# Mutations in a nanobody designed against very short patch repair endonuclease

The target was very short patch repair endonuclease.

Target sequence: MTDTISSTDRSKLMGRIRNKNTGPELAVRKALHAAGFRFRLHRRDLPGRPDIVLPRLRLAIFVHGCFWHGHDCRRGKLPDDNAEFWVEKIDRNKSRDVAAQAALSQAGWTVETIWQCQLKNGLEPLIERLRRVRERRSRNLQDR

Starting nanobody, numbered sequentially: EVQLVESGGGLVQAGGSLRLSCVASGIDIDDSFLAWYRQPPGNERDWVATIIGGHTRYADSVKGRFTVSRDNAKNTLYLQMNSLEPEDTATYYCWDHFDQIWGQGTLVTVSS

Backbone model:
């Protein structure tokens, strides 16, 4: 399963991907790679199309742009102008986020979220949590 | 430091066109929430257009006549203004919502 087929459709999808904070996603991917994790970029086969998937850990990572996903931080503030449009759009995104994460959890996936504004201080704790998940899975396979 | 510098304003006849530029430094325009505002003489600043990601929005008064766009390689936001009317006379400002920074403005005068 790959991305769009047509060049026009690909251009529109690439624009949306870039608009979903590709810079923060790249930072997380670099940290994962440096820490020795294998991951895939999945789009269509999981609820919410997580930005990063670690299949061997059954773990999904969402890298959320603070504005688009309504984070309670400075970058998540909505503008006063055209406010009805932005409120509705962000509320829809938040509802989709909640539903997607619930569906993933019900399907046995561990779900991690890292916010754009928390990349500097949140990446190392995220990596440490992933190491613990990897260690637990290794022990469980040995002990069972 | 974030800085926004507008240019391209000037005097134009009604029905004419202008393209305004807003050159950004200290931010990546591709990862920014940017807008154009205008302040008519003696009036308050009014929202004109917004661009964030692939989404654009326009005030009703400029829909169909104005187009906001960006050039990531030049780190520049544009406002293409067509079919200009005397009511479009204003100082036009670039705004960075995330950093709460205004540019200095560029004056557009539309003559009858």
């Amino acid at each position: 399963m790959t991305d769009t087929i047509s060049s026009t459709d690909r251009s529109k999808l690439m624009g949306r991907i870039r608009n979903k904070n590709t810079g923060p996603e790249l930072a997380v991917r670099k940290a994962l790679h440096a820490a020795g994790f294998r991951f895939r970029l999945h789009r269509r086969d999981l609820p919410g199309r997580p930005d990063i998937v670690l299949p061997r850990l059954r773990l999904a990572i969402f890298v959320h742009g603070c504005f688009w996903h309504g984070h309670d931080c400075r970058r998540g503030k909505l503008p006063d102008d055209n406010a009805e449009f932005w409120v509705e759009k962000i509320d829809r995104n938040k509802s989709r986020d909640v539903a997607a994460q619930a569906a993933l959890s019900q399907a046995g996936w561990t779900v991690e979220t890292i916010w754009q504004c928390q990349l500097k201080n949140g990446l190392e704790p995220l990596i440490e949590r992933l190491r613990r998940v990897r260690e637990r899975r290794s022990r469980n396979l040995q002990d069972r | 430091e974030v800085q926004l510098v507008e240019s391209g304003g000037g005097l134009v006849q009604a029905g004419g066109s202008l393209r305004l530029s807003c050159v950004a430094s200290g931010i990546d325009i591709d990862d920014s929430f940017l807008a154009w505002y205008r302040q008519p003489p003696g009036n308050e600043r009014d929202w004109v257009a917004t661009i964030i990601g692939g989404h654009t929005r326009y005030a009703d008064s400029v829909k169909g006549r104005f187009t906001v766009s960006r050039d990531n390689a030049k780190n520049t936001l544009y406002l293409q203004m067509n079919s200009l009317e005397p009511e479009d006379t204003a100082t036009y400002y670039c705004w960075d919502h995330f950093d709460q920074i205004w540019g200095q403005g560029t004056l557009v005068t539309v003559s009858s």

All structures and outcomes described here were computational predictions, not measurements.

## Trial 1: I52S/H97P

I52S/H97P ranked far lower than the starting design, which remained the reference. Binder I52 in CDR2 had packed against target F67, W68 and W86, while binder H97 in CDR3 had touched target P79 and hydrogen-bonded to the target K77 backbone. The variant could not be placed reliably. Serine offers little hydrophobic surface and proline cannot donate a hydrogen bond, so either mutation could have been responsible.

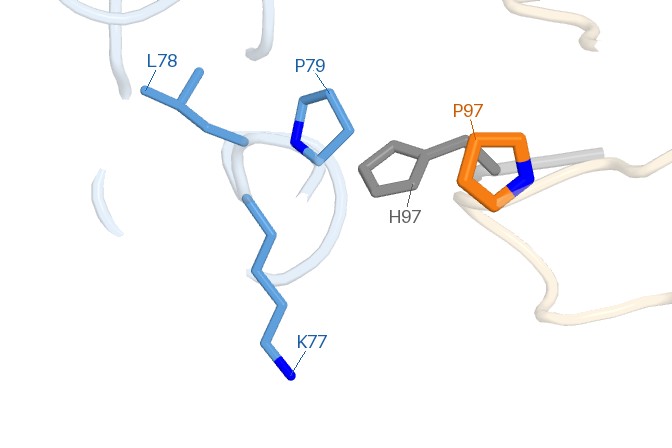
H97P overlaid on the earlier pose, with the old side chain gray, the new one orange and target K77, L78 and P79 blue. These views use one predicted model apiece and draw its polar contacts as dashes; a bond that most other predictions lack is treated as absent in the text.

## Trial 2: H55F/H97R

Computed binding fell sharply with H55F/H97R. Binder H55 in CDR2 had rested on target W68, and binder H97 had met target K77 and P79. No dependable pose emerged, so the effects of the two larger side chains could not be traced.

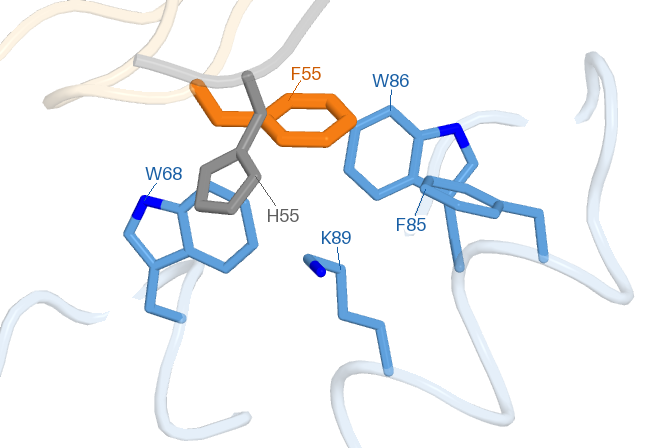
H55F with target W68, F85, W86 and K89.

## Trial 3: G53D/G54D

G53D/G54D ranked higher and became the reference. Neither CDR2 glycine had made a steady target contact. In a shifted pose, binder D53 hydrogen-bonded to target W68, whose indole NH is a suitable donor for a carboxylate, while binder D54 only grazed target I17 and R18. The new bond was a plausible contributor, although the mutations were not separated here.

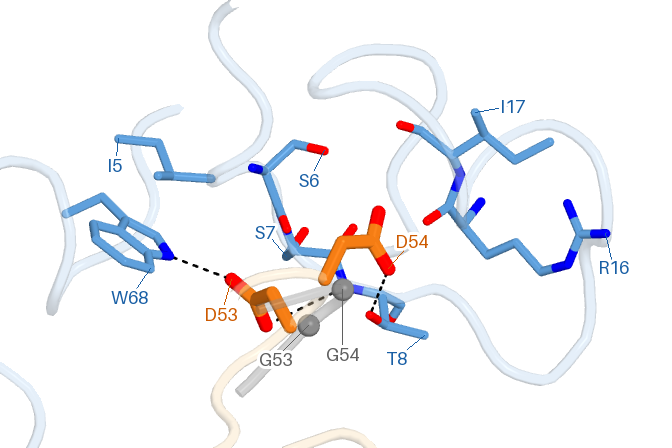
G53D/G54D with target R16, I17, W68 and nearby residues.

## Trial 4: D30E/F33V

With D30E/F33V in CDR1, the design ranked far lower. Binder D30 had lacked a consistent partner, whereas binder F33 had lain against target F67, P79 and W86. The variant's placement was uncertain. Valine may have been too small to span those rings, but an effect of D30E could not be excluded.

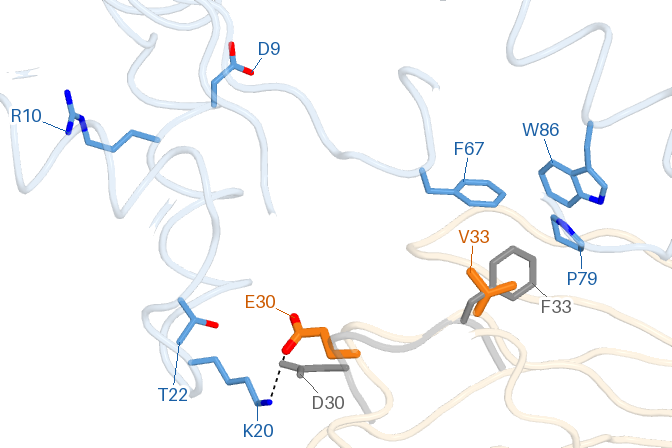
D30E/F33V with target residues including K20, F67, P79 and W86.

## Trial 5: D54G/H55I

D54G/H55I left computed binding about the same and was not kept. Binder G54 gave up the faint contact with target I17 and R18, while binder I55 reached target F85 and K89 as well as W68. As the pose moved, binder I52 gained packing on target W86 and binder D53 on target W68, but binder D31 lost its hydrogen bond to target Q116. Gains and losses may have cancelled.

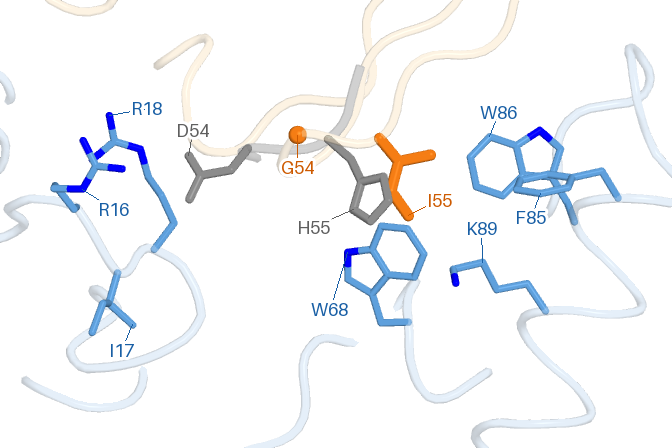
D54G/H55I with target residues including I17, R18, W68, F85 and K89.

## Trial 6: Q100E

Q100E ranked level with the reference, which was retained. Binder Q100 in CDR3 had made no steady contact. In an adjusted pose, E100 formed a salt bridge with target K77, and binder H97 gained packing on that lysine. The cost of stripping water from both charges may have offset their attraction.

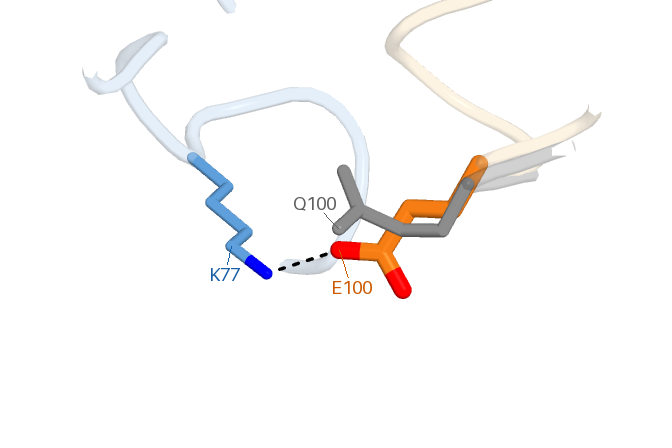
Q100E with target K77.

## Trial 7: D31W

Computed binding went down with D31W. Binder D31 in CDR1 had formed a salt bridge and a backbone hydrogen bond with target R75, plus a hydrogen bond to target Q116. Tryptophan preserved only the backbone bond and settled against target G23 and P24 in a shifted pose. That packing apparently did not replace the carboxylate's polar interactions.

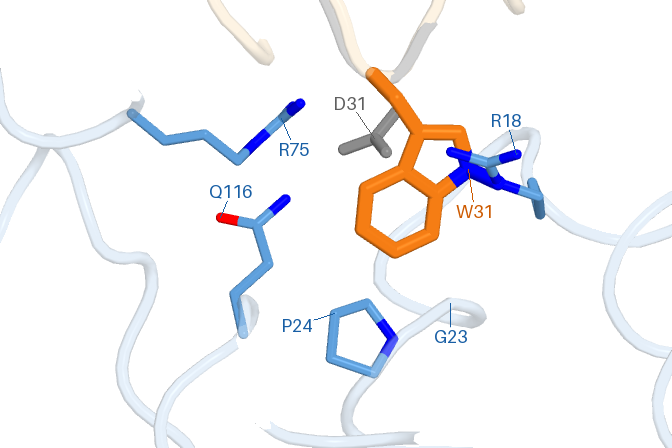
D31W, with the old binder overlaid on the new pose, near target G23, P24, R75 and Q116.

## Trial 8: R57V

R57V ranked lower. Valine at this CDR2 position still touched target F85 and W86, as arginine had. However, the pose moved, and binder F33 lost its packing on target W86, as did binder F98 on target F67. The long arginine side chain may have helped seat the nanobody so that these other contacts could form.

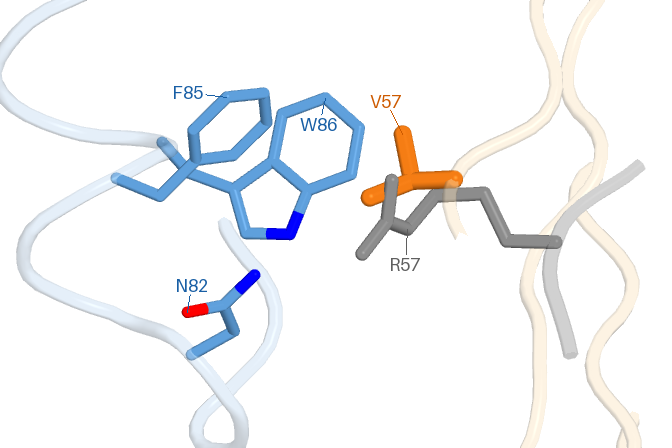
R57V with target N82, F85 and W86.

## Trial 9: D53I

D53I caused a large drop in computed binding. Isoleucine's side chain could not reproduce the hydrogen bond from binder D53 to target W68, and the complex had no well-defined arrangement. This single mutation suggested that the site preferred a small polar group to a branched hydrocarbon.

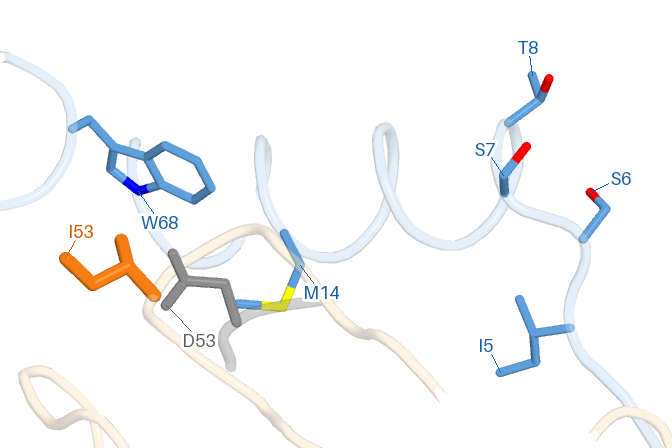
D53I with target I5, M14, W68 and nearby residues.

## Trial 10: D53Y

D53Y also ranked far lower. Binder Y53 packed against target W68 instead of hydrogen-bonding to it, and formed hydrogen bonds with target R75 and Q116. The pose shifted, and binder D31 lost its backbone bond to target R75. The bulky ring seemed to intrude on the partners of binder D31, making new contacts at the expense of established ones.

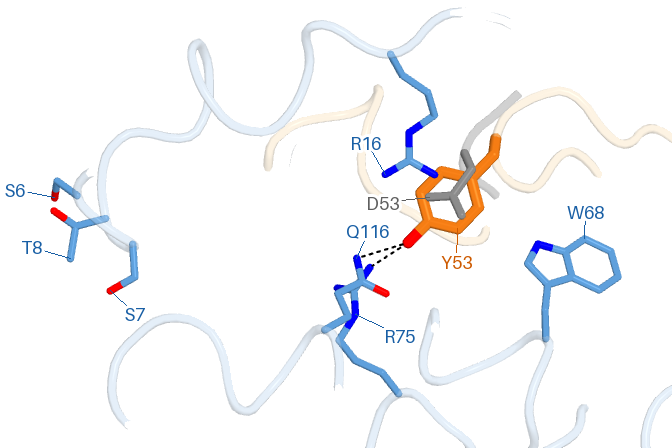
D53Y with target residues including W68, R75 and Q116.

## Trial 11: H55V

Computed binding went up with H55V, which was carried forward. Binder H55 had touched only target W68, whereas valine contacted target W68, F85 and W86. In the adjusted pose, binder I52 gained packing on target W86 and binder D53 on target W68. A compact hydrophobic side chain appeared to suit this aromatic patch. The earlier phenylalanine and isoleucine variants each carried a second mutation, so they did not establish a size limit.

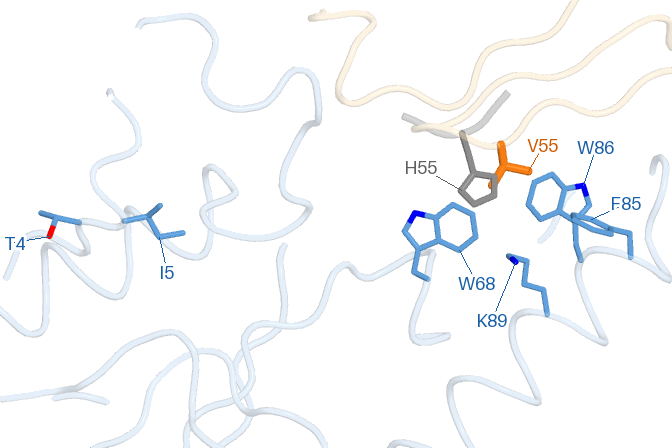
H55V with target residues including W68, F85 and W86.

## Trial 12: R57K/Q100E

R57K/Q100E ranked lower than the new reference. There, binder R57 had hydrogen-bonded to target N82 and lain against target F85 and W86. In a shifted pose, lysine touched target N82 and F85 but lost the hydrogen bond and the W86 contact. Binder E100 again paired with target K77. Because Q100E alone had been neutral in an earlier reference, R57K was the likelier cause, suggesting that positive charge could not substitute for arginine's flat guanidinium group.

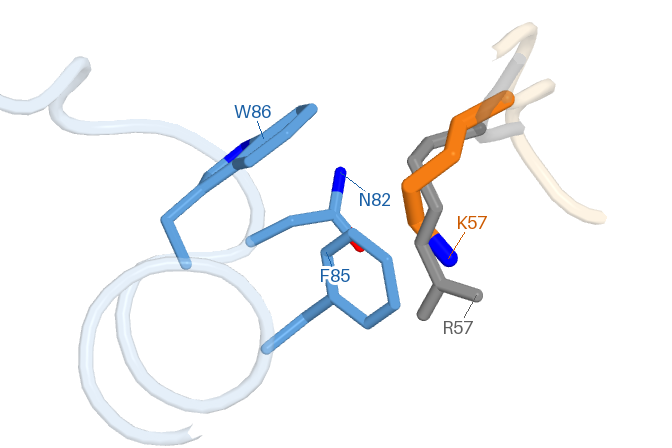
R57K with target N82, F85 and W86.

## Trial 13: I29V/I52F

I29V/I52F raised computed binding and became the reference. Binder position 29 in CDR1 had no steady target contact before or after. The pose changed, with binder F52 packing on target F67 and W68 but lacking isoleucine's contact with target W86. Ring-to-ring packing or a subtle adjustment of CDR1 may have helped, but the contacts alone did not explain the gain.

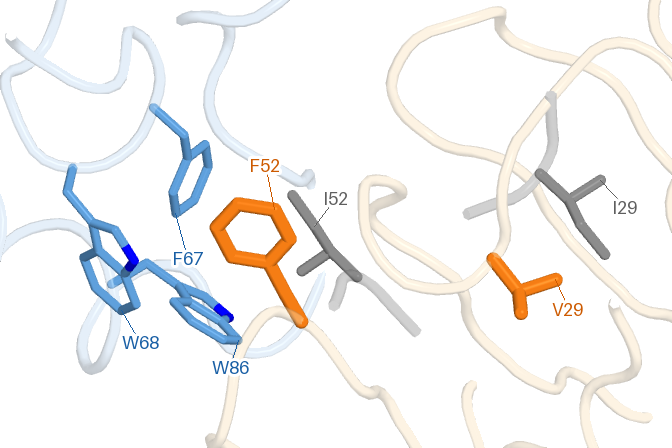
I29V/I52F with target F67, W68 and W86.

## Trial 14: F52G/D54P

The F52G/D54P variant ranked far lower. Binder F52 had rested on target F67 and W68, and binder D54 had by then only brushed target R16. No reliable binding mode was predicted. Glycine removed the aromatic side chain and proline could have distorted CDR2, so the loss could not be assigned to either alone.

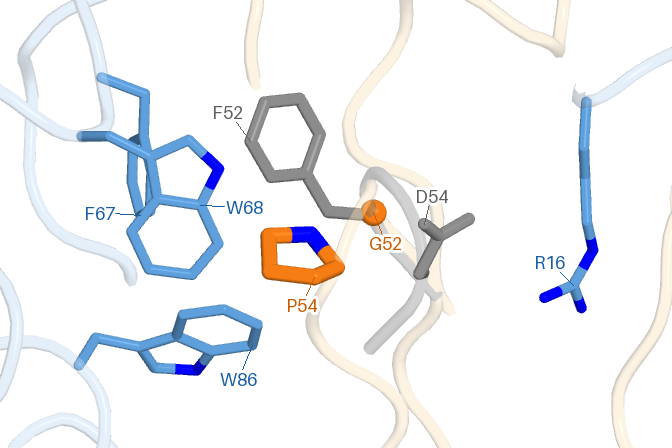
F52G/D54P overlaid on the earlier pose, with target R16, F67, W68 and W86.

## Trial 15: F52I/D53G

Computed binding went down with F52I/D53G, which restored two starting residues. Binder I52 regained contact with target W86, but binder G53 only skimmed target W68, where aspartate had hydrogen-bonded. The pose moved, and binder R57 lost its packing on target W86. The result was consistent with a role for the D53 bond, without isolating it.

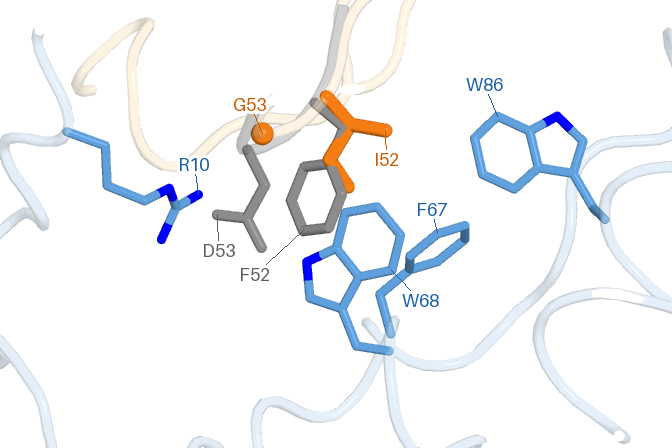
F52I/D53G with target R10, F67, W68 and W86.

## Final design

The best design came from trial 13 and carried I29V/I52F/G53D/G54D/H55V. It ranked far higher than the starting nanobody, and its interface was predicted with confidence.

Final sequence: EVQLVESGGGLVQAGGSLRLSCVASGIDVDDSFLAWYRQPPGNERDWVATIFDDVTRYADSVKGRFTVSRDNAKNTLYLQMNSLEPEDTATYYCWDHFDQIWGQGTLVTVSS

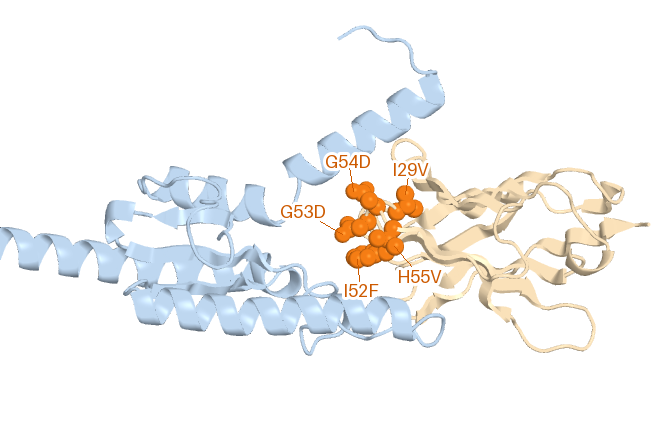
The final complex, with the target pale blue, the binder pale orange and the side chains that differ from the start as orange spheres.

## What the predictions favored

The predictions favored hydrophobic coverage of target F67, W68, F85 and W86, supplied by binder F33, F52 and F98 and a compact valine at position 55. Beside this patch, they favored aspartate at binder position 53, hydrogen-bonded to target W68, and arginine at position 57, which combined packing with a hydrogen bond to target N82. Aspartate at binder position 31 complemented target R75 and Q116.

Other contacts completed the interface but were not tested individually. Binder framework residues Y37 and W47 covered the target loop at D81 and N82, binder H97 met target K77 and P79, and binder D99 formed a salt bridge with target R74.

The predictions disfavored isoleucine or tyrosine at binder position 53, tryptophan at 31 and valine at 57, and probably lysine there too. Paired mutations that included valine at 33, serine or glycine at 52, or a replacement for H97 all ranked far lower. Extra contacts were not sufficient in themselves, as an added salt bridge to target K77 left computed binding essentially unchanged.